Nanobody design against an AsnC family transcriptional regulator

The target was an AsnC family transcriptional regulator from Nitrosopumilus sp. b1.

Target sequence, possibly a single domain: MIGAYVLLNCKKGNEKKITELLKQIKEVKEAQCIDGPYNLIIKLESESKEKLHRVITWKIRKLEDVKATFTLRYDEESDACEDF

Starting nanobody, numbered sequentially: QVQLQESGGGLEQPGGSLRLSCATSGVTGRIILLGWYRQAPGKQRELVATFYRPNIRIYADFVEGRFTISRDNAKNTVYLQMNGLRPEDTAVYYCHAVIVPRGSSSDYDYWGQGTQVTVSS

Predicted starting complex, target first:
Amino acid sequence: MIGAYVLLNCKKGNEKKITELLKQIKEVKEAQCIDGPYNLIIKLESESKEKLHRVITWKIRKLEDVKATFTLRYDEESDACEDF
Amino acid sequence: QVQLQESGGGLEQPGGSLRLSCATSGVTGRIILLGWYRQAPGKQRELVATFYRPNIRIYADFVEGRFTISRDNAKNTVYLQMNGLRPEDTAVYYCHAVIVPRGSSSDYDYWGQGTQVTVSS
């Protein structure tokens, strides 16, 4: 499985609604509200990078209440549970 | 009081390198995000790279492997190594943190003052 993190900016007040919609997507494994320029961070997992890109482009960016979608990638998942 | 102080910006030629530093102080809680945003004139501020839950490094797609975020916990400093610089990388680079302060049920975001990176065309 290949993973990615995506930062989203959805309309304020809609964070819970958007979180519930995102959790219905198979590839979405985590969703968390945060403060700052983006108000949601999600973790995606899929078999390939191409499938992750399709989920972002066709499922996530098409949500009506999402103002911005930002595709992110990462390079060190193996130490996610350890201190630095 | 949380403070973020950037340094390391400057003028470079295309293909050049810079290393940005962000010293953190006054942190008394849990860091959720710690990293870098940038803002070019007339554009919106955008994520470049950030640590999430200390050990996860997240990069914007436009980085294309040219930048590396790293951290020295003994110095309370996060770095952005910028290689293969292009004119479109010209921007003010801001250190940004999302922190849950000790004793708080809420998170807050914090910004540095910014450091200018200029890549000549």

All structures and binding outcomes here came from computed predictions of the interface, not from measurement.

1. The first candidate carried Y52S in CDR2, where the tyrosine packed against target Y5 and I41 and hydrogen-bonded to target Q32. The replacement was computed to be strongly unfavorable, and the starting design remained the parent sequence. No reliable binding pose emerged. Serine was probably too small to cover the surface beneath the ring.

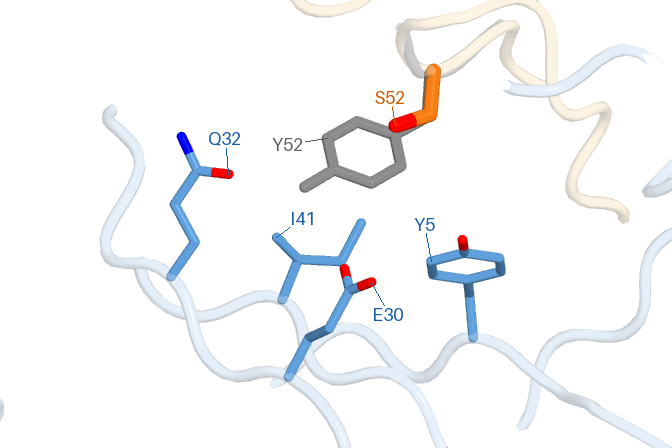
Y52S overlaid on the parent pose near target Y5, E30, Q32 and I41, with the old side chain gray, the new one orange and target residues blue. These views use one predicted model apiece and draw its polar contacts as dashes; some don't hold up in repeat predictions, and the text doesn't count them.

2. R57P changed a CDR2 arginine that only grazed target R73 through E76. It was computed to be unfavorable and was dropped. The complex could not be modelled with confidence. Proline lacks an amide hydrogen and restricts the backbone, which may have prevented CDR2 from lying along this target strand.

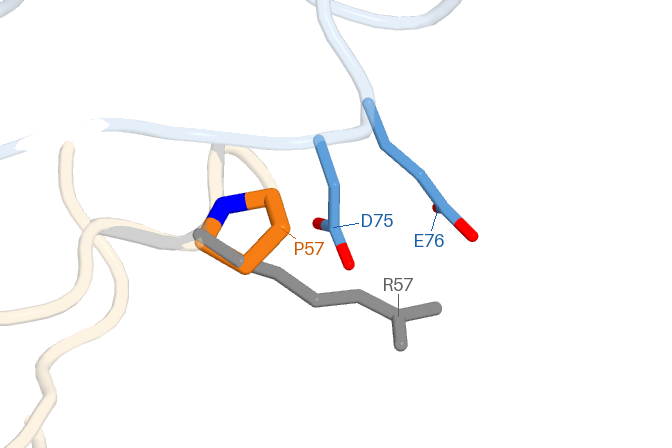
R57P overlaid on the parent pose near target D75 and E76.

3. In CDR3, D109 rested on target D35 and G36, putting like charges close together. D109Q was computed to be about neutral, so the parent sequence stood. Glutamine kept the packing and made a backbone hydrogen bond to target D35. Removing the charge clash apparently offered little.

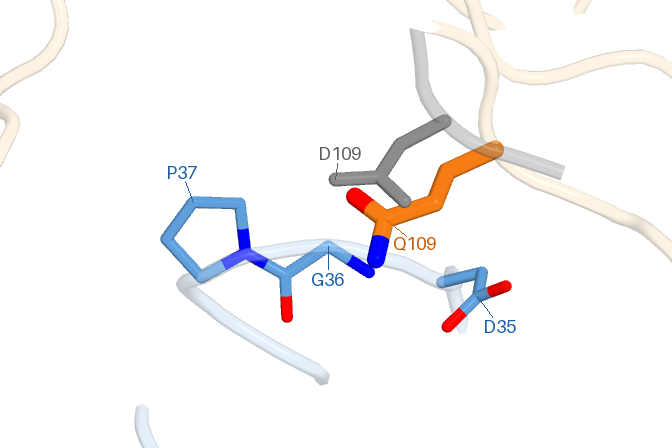
D109Q beside target D35, G36 and P37.

4. I58L altered a CDR2 side chain lying against target Y5 and L72. This candidate was computed to be favorable and became the parent sequence. Leucine kept those contacts and reached target Y74, although binder Y37 left target Y38 and binder L47 left target L7. Branching farther from the backbone likely suited this hydrophobic patch.

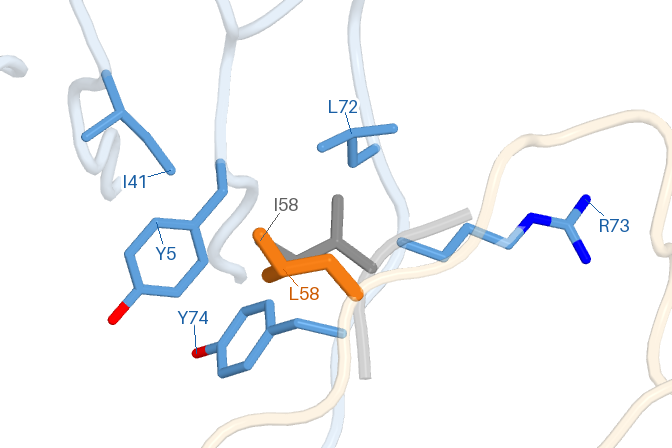
I58L among target Y5, I41, L72, R73 and Y74.

5. Next came R57Q+D107E+Y108L. In the current parent sequence, R57 packed on target D75 and E77 and held D75 through a salt bridge and backbone pairing. In CDR3, D107 touched target I34 and hydrogen-bonded to the backbone of the similarly charged D35, which binder Y108 merely brushed. The set was computed to make little difference and was not kept. Q57 lost the hold on target D75, while E107 hydrogen-bonded to target Q32 and packed on C33 and I34. L108 stayed peripheral. Gains in CDR3 may have offset losses in CDR2.

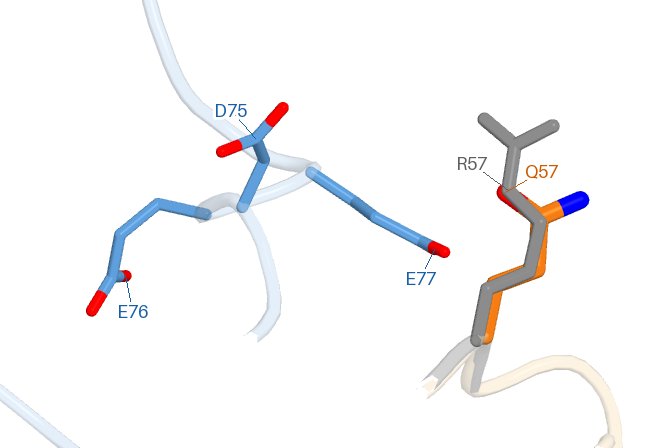
R57Q beside target D75, E76 and E77.

6. R57W put an indole in place of the arginine that formed the salt bridge with target D75. The result was computed to be unfavorable, and arginine stayed. Tryptophan preserved the backbone pairing and spread over target D75, E76, E77 and A80, but lost the salt bridge. A bulky, uncharged ring was probably a poor partner for this acidic stretch.

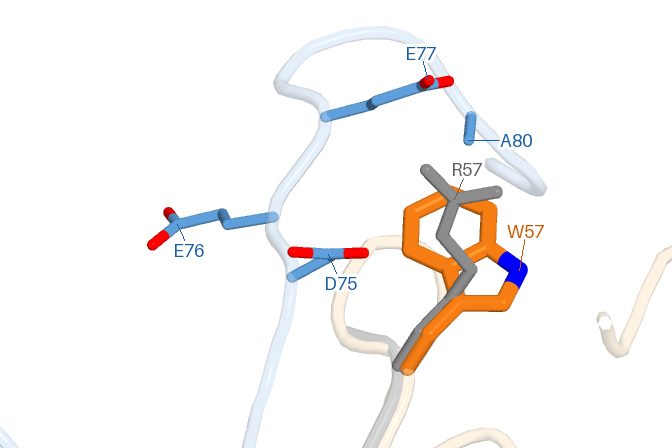
R57W beside target D75, E76, E77 and A80.

7. Y52I returned to the tyrosine that covered target Y5 and I41 and bonded to Q32. Computed to be highly unfavorable, it was discarded. As with serine, no dependable pose was found. Hydrophobicity alone seemed insufficient, perhaps because a short side chain branched at the beta carbon could not reach as far as the ring.

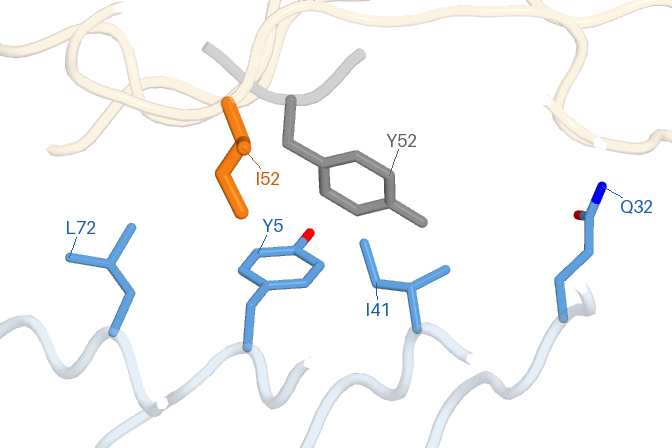
Y52I near target Y5, Q32, I41 and L72.

8. V98H enlarged a CDR3 residue that scarcely met target D35. The replacement was computed to be unfavorable and was set aside. Histidine packed on target I34, but binder L47 and A60 both left target F70, and binder Y52 lost its bond to target Q32. The added bulk may have disturbed the seating of the framework.

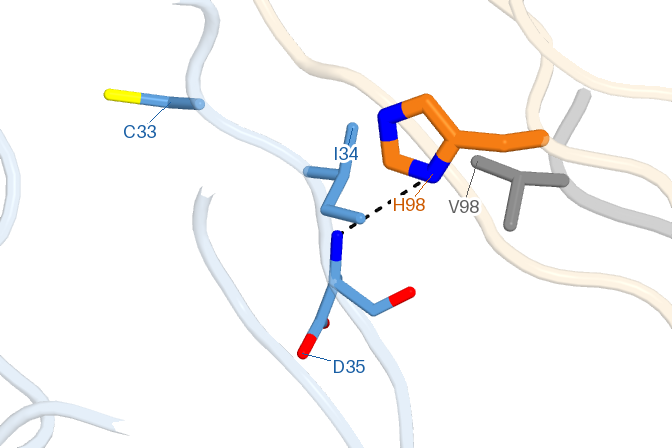
V98H beside target C33, I34 and D35.

9. V98Q placed an amide at the same position, on the fringe of target D35. This was computed to be markedly unfavorable, so valine was retained. Glutamine hydrogen-bonded to the backbone of target C33, while binder L47 again left target F70 and binder D107 left target I34. As with histidine, a larger polar group seemed to gain a local contact at the expense of others.

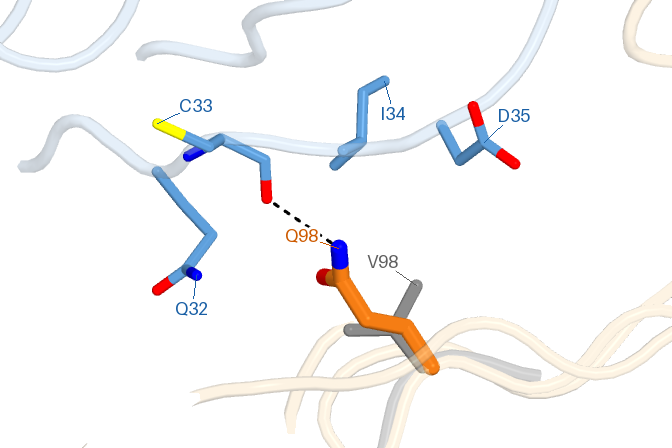
V98Q near target Q32, C33, I34 and D35, with the old binder overlaid on the new pose.

10. This candidate combined N55S+I56T+Y108R. In CDR2, N55 paired its backbone with target E77 and I56 packed on target Y5 and Y74. Binder Y108 lay at the edge of target D35. Together the replacements were computed to be favorable, and they were carried forward. S55 and T56 kept the earlier contacts and each hydrogen-bonded to target E76, while R108 remained marginal. Binder R71 reached target E77, though binder L58 slipped off target Y74. Small hydroxyl groups beside a carboxylate offered a plausible explanation, but no replacement was tested alone.

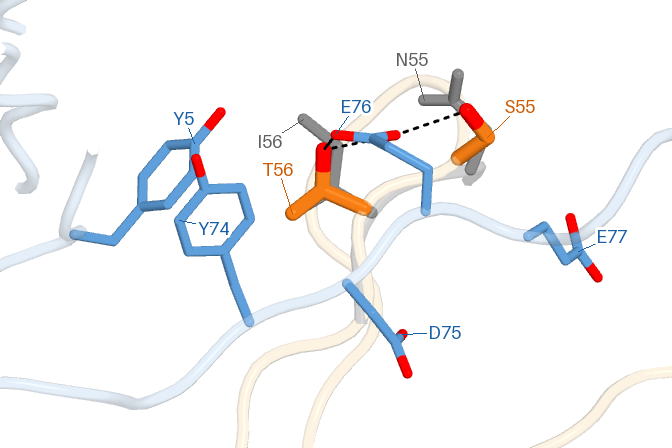
I56T and N55S beside target Y5, Y74, D75, E76 and E77.

11. D109K reversed the charge of the aspartate that lay on target D35 and G36 and made a backbone hydrogen bond to D35. Its effect was computed to be roughly neutral, leaving the parent sequence unchanged. Lysine formed a salt bridge with target D35 and touched I34, but the pose shifted, with binder Q44 taking over from Y37 at target P37. The rearrangement may have cancelled any benefit from the ion pair.

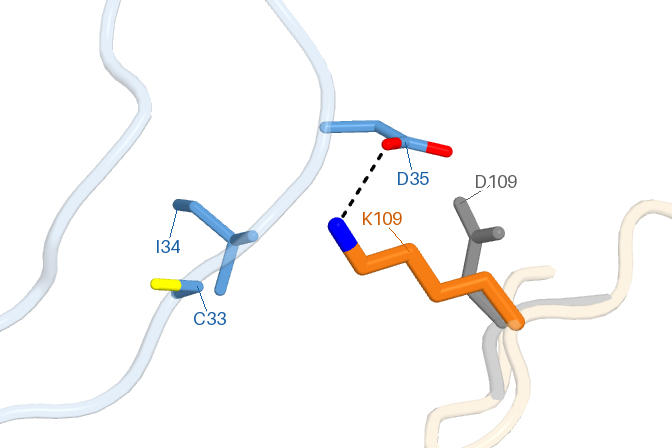
D109K near target C33, I34 and D35, with the old binder overlaid on the new pose.

12. L58I restored the starting residue where leucine now contacted target Y5 and L72. The reversal was computed to be strongly unfavorable and was not adopted. Isoleucine touched the same residues, and binder R71 lost target E77. These small differences did not explain so large an effect, although its direction agreed with candidate 4.

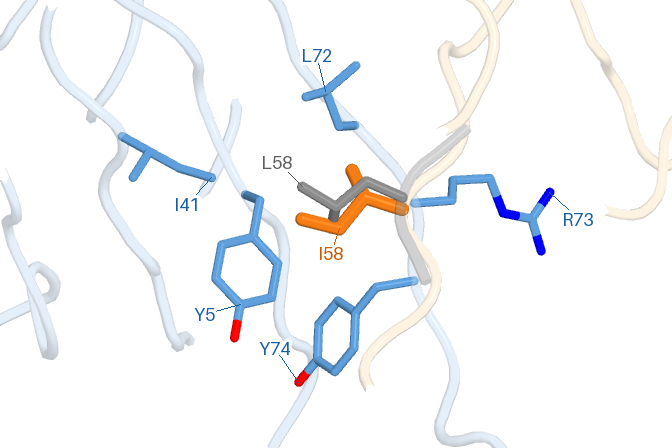
L58I among target Y5, I41, L72, R73 and Y74.

13. In CDR1, L33 packed against target I34. L33F was computed to be unfavorable, and leucine was kept. Phenylalanine still met target I34 and extended to I41. The contacts gave no clear reason for the decline, though the rigid ring may have crowded the site.

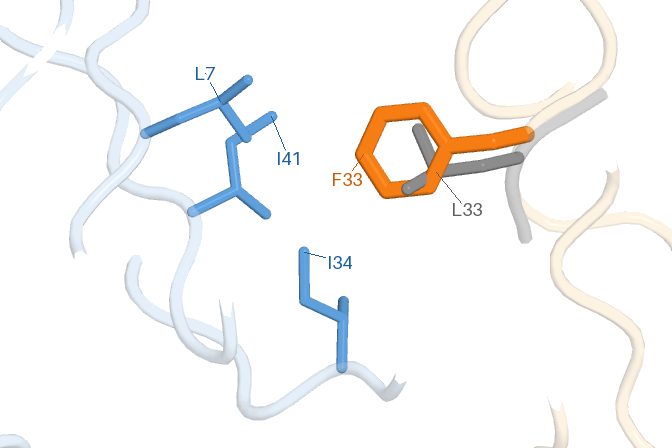
L33F near target L7, I34 and I41.

14. L33V+Y59W+V98K touched every CDR. Binder L33 sat on target I34, binder Y59 paired its backbone with target R73, and binder V98 skimmed target I34 and D35. The combination was computed to be unfavorable and went no further. V33 nearly lost target I34, whereas W59 kept its pairing and added packing on target R73 through D75. K98 met target Q32 and I34 and bonded to the C33 backbone. Binder R57 no longer packed on target D75. The result echoed the earlier enlargements at position 98 but could not be assigned to one replacement.

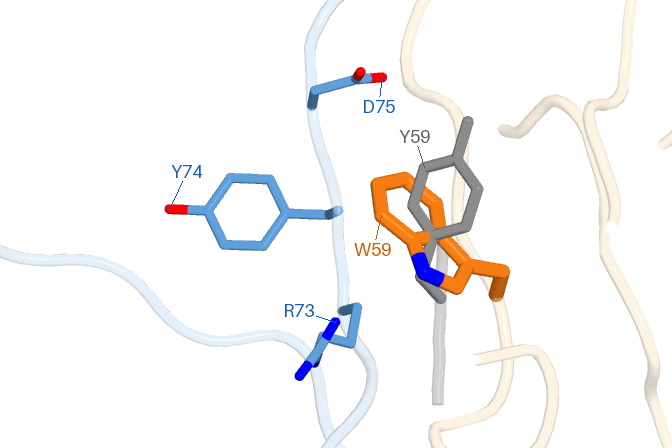
Y59W beside target R73, Y74 and D75.

15. D109E lengthened the acidic side chain resting on target D35 and G36. The change was computed to be very unfavorable, and the parent sequence stood. Glutamate reproduced the packing, the backbone hydrogen bond and the like-charge approach, so the contacts did not account for the result. Since glutamine and lysine had been tolerated, extra length combined with negative charge was a possible cause.

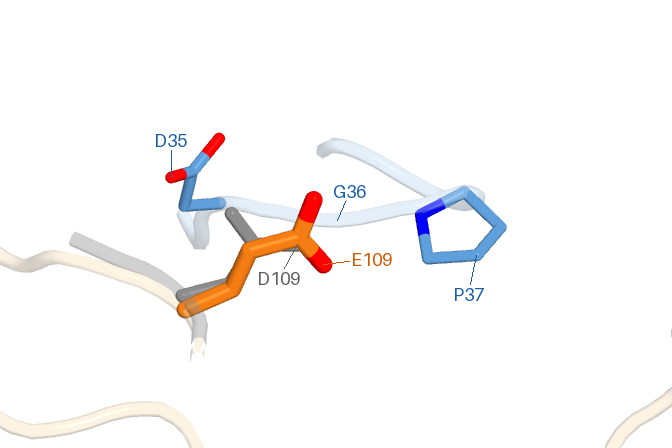
D109E beside target D35, G36 and P37.

16. Y52L tested another aliphatic residue in place of the tyrosine engaging target Y5, I41 and Q32. It was computed to be unfavorable and was not retained. Unlike serine and isoleucine, leucine supported a pose and packed on target Y5 and I41, though without the hydrogen bond. It probably had enough reach to stand in partly for the aromatic ring.

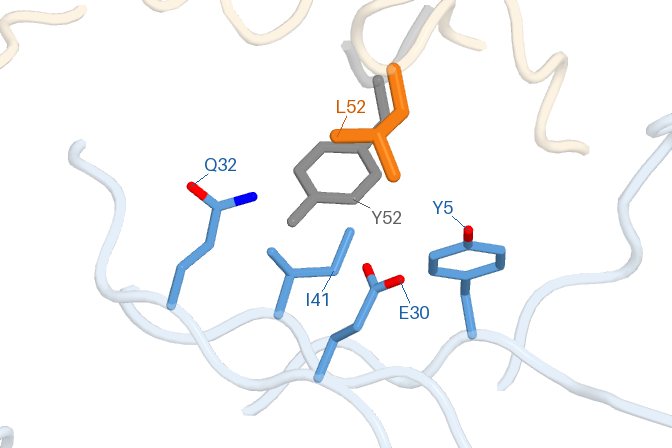
Y52L near target Y5, E30, Q32 and I41.

17. Binder T56 packed on target Y5 and Y74 and hydrogen-bonded to E76. T56N was computed to be sharply unfavorable, so threonine remained. Asparagine hydrogen-bonded to both target tyrosines but no longer packed on Y5, and both it and binder S55 lacked bonds to target E76. Threonine likely fitted because it offered a methyl group for packing and a hydroxyl for the carboxylate.

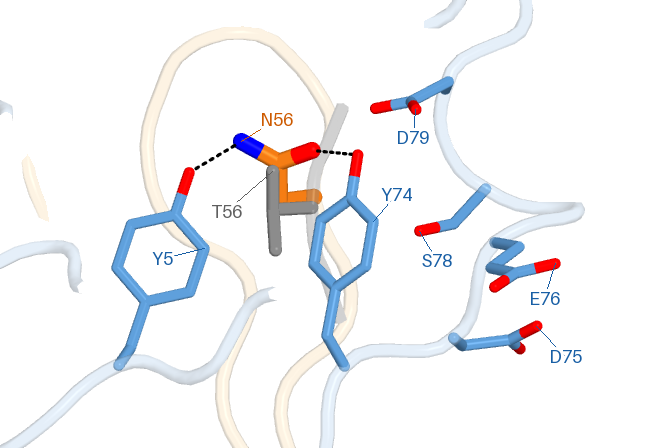
T56N near target Y5, Y74, D75 and E76.

18. D107N neutralized the CDR3 aspartate that touched target I34 and bonded to the D35 backbone close to that residue's negative charge. This replacement was computed to be favorable and entered the parent sequence. Asparagine kept the packing and hydrogen-bonded to the backbones of both target C33 and D35. Binder L58 regained target Y74 and binder V98 packed on target I34, while binder Y52 lost its bond to target Q32. The amide probably helped by adding a donor and removing repulsion with little change in shape.

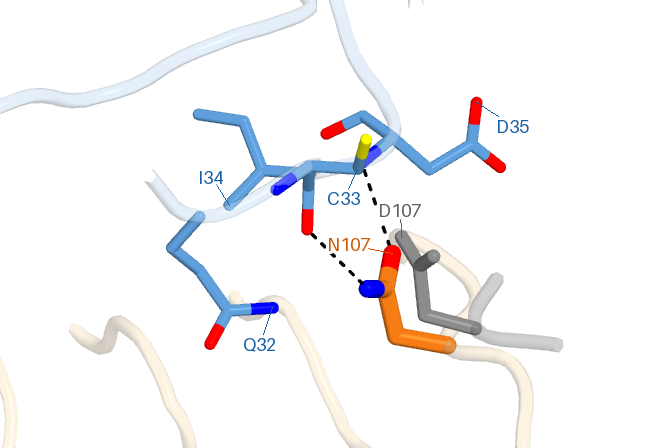
D107N beside target Q32, C33, I34 and D35.

19. In V27I+R30N+L58W, the CDR1 residues V27 and R30 had no consistent target contact, while L58 packed on target Y5, L72 and Y74. The candidate was computed to be strongly unfavorable and was abandoned. No credible pose was obtained. Tryptophan may have overfilled the patch, although an effect of the CDR1 replacements could not be excluded.

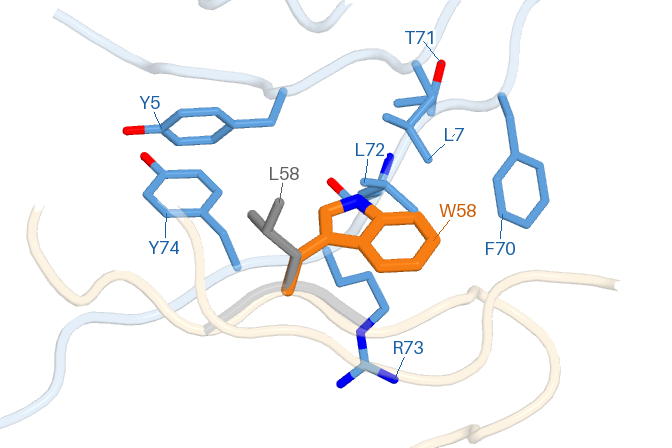
L58W overlaid on the parent pose near target Y5, L7, L72 and Y74.

Candidate 18 was the best design overall, carrying N55S+I56T+I58L+D107N+Y108R relative to the start. It was computed to be far more favorable than the starting nanobody, and its interface was predicted with confidence.

Final sequence: QVQLQESGGGLEQPGGSLRLSCATSGVTGRIILLGWYRQAPGKQRELVATFYRPSTRLYADFVEGRFTISRDNAKNTVYLQMNGLRPEDTAVYYCHAVIVPRGSSSNRDYWGQGTQVTVSS

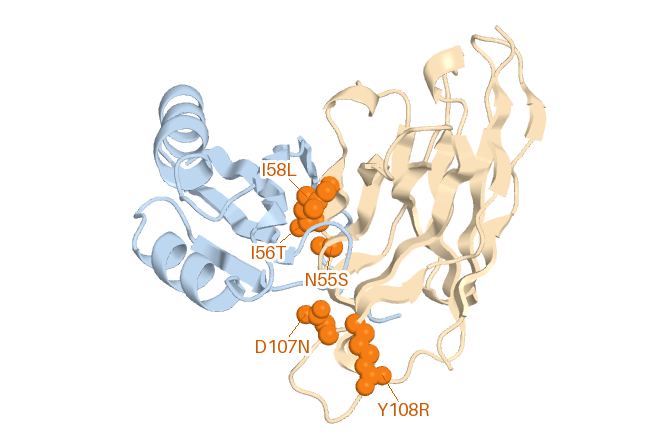
The final complex, with the target pale blue, the binder pale orange and side chains that differ from the start shown as orange spheres.

The predictions favored an interface built around CDR2. Binder R57 and Y59 paired their backbones with target D75 and R73, and binder S55 did so with target E77. Position 52 was best served by tyrosine over target Y5 and I41, with its hydrogen bond going to E30 in the final model. Position 58 favored leucine against target Y5, L72 and Y74. The target's acidic stretch suited threonine at binder position 56 and arginine at 57, with serine at 55 supported only in combination.

Around target C33 through D35, the predictions favored a neutral amide at binder position 107, leucine at 33 and a compact valine at 98. Framework contacts, left unvaried, included binder Y37 and W111 on target P37, binder L47 on target L72 and binder A60 on target F70. The predictions argued against small or aliphatic residues at binder position 52, asparagine at 56, proline or tryptophan at 57, isoleucine and possibly tryptophan at 58, phenylalanine at 33, larger polar residues at 98 and glutamate at 109. An added contact or salt bridge did not by itself ensure better predicted binding.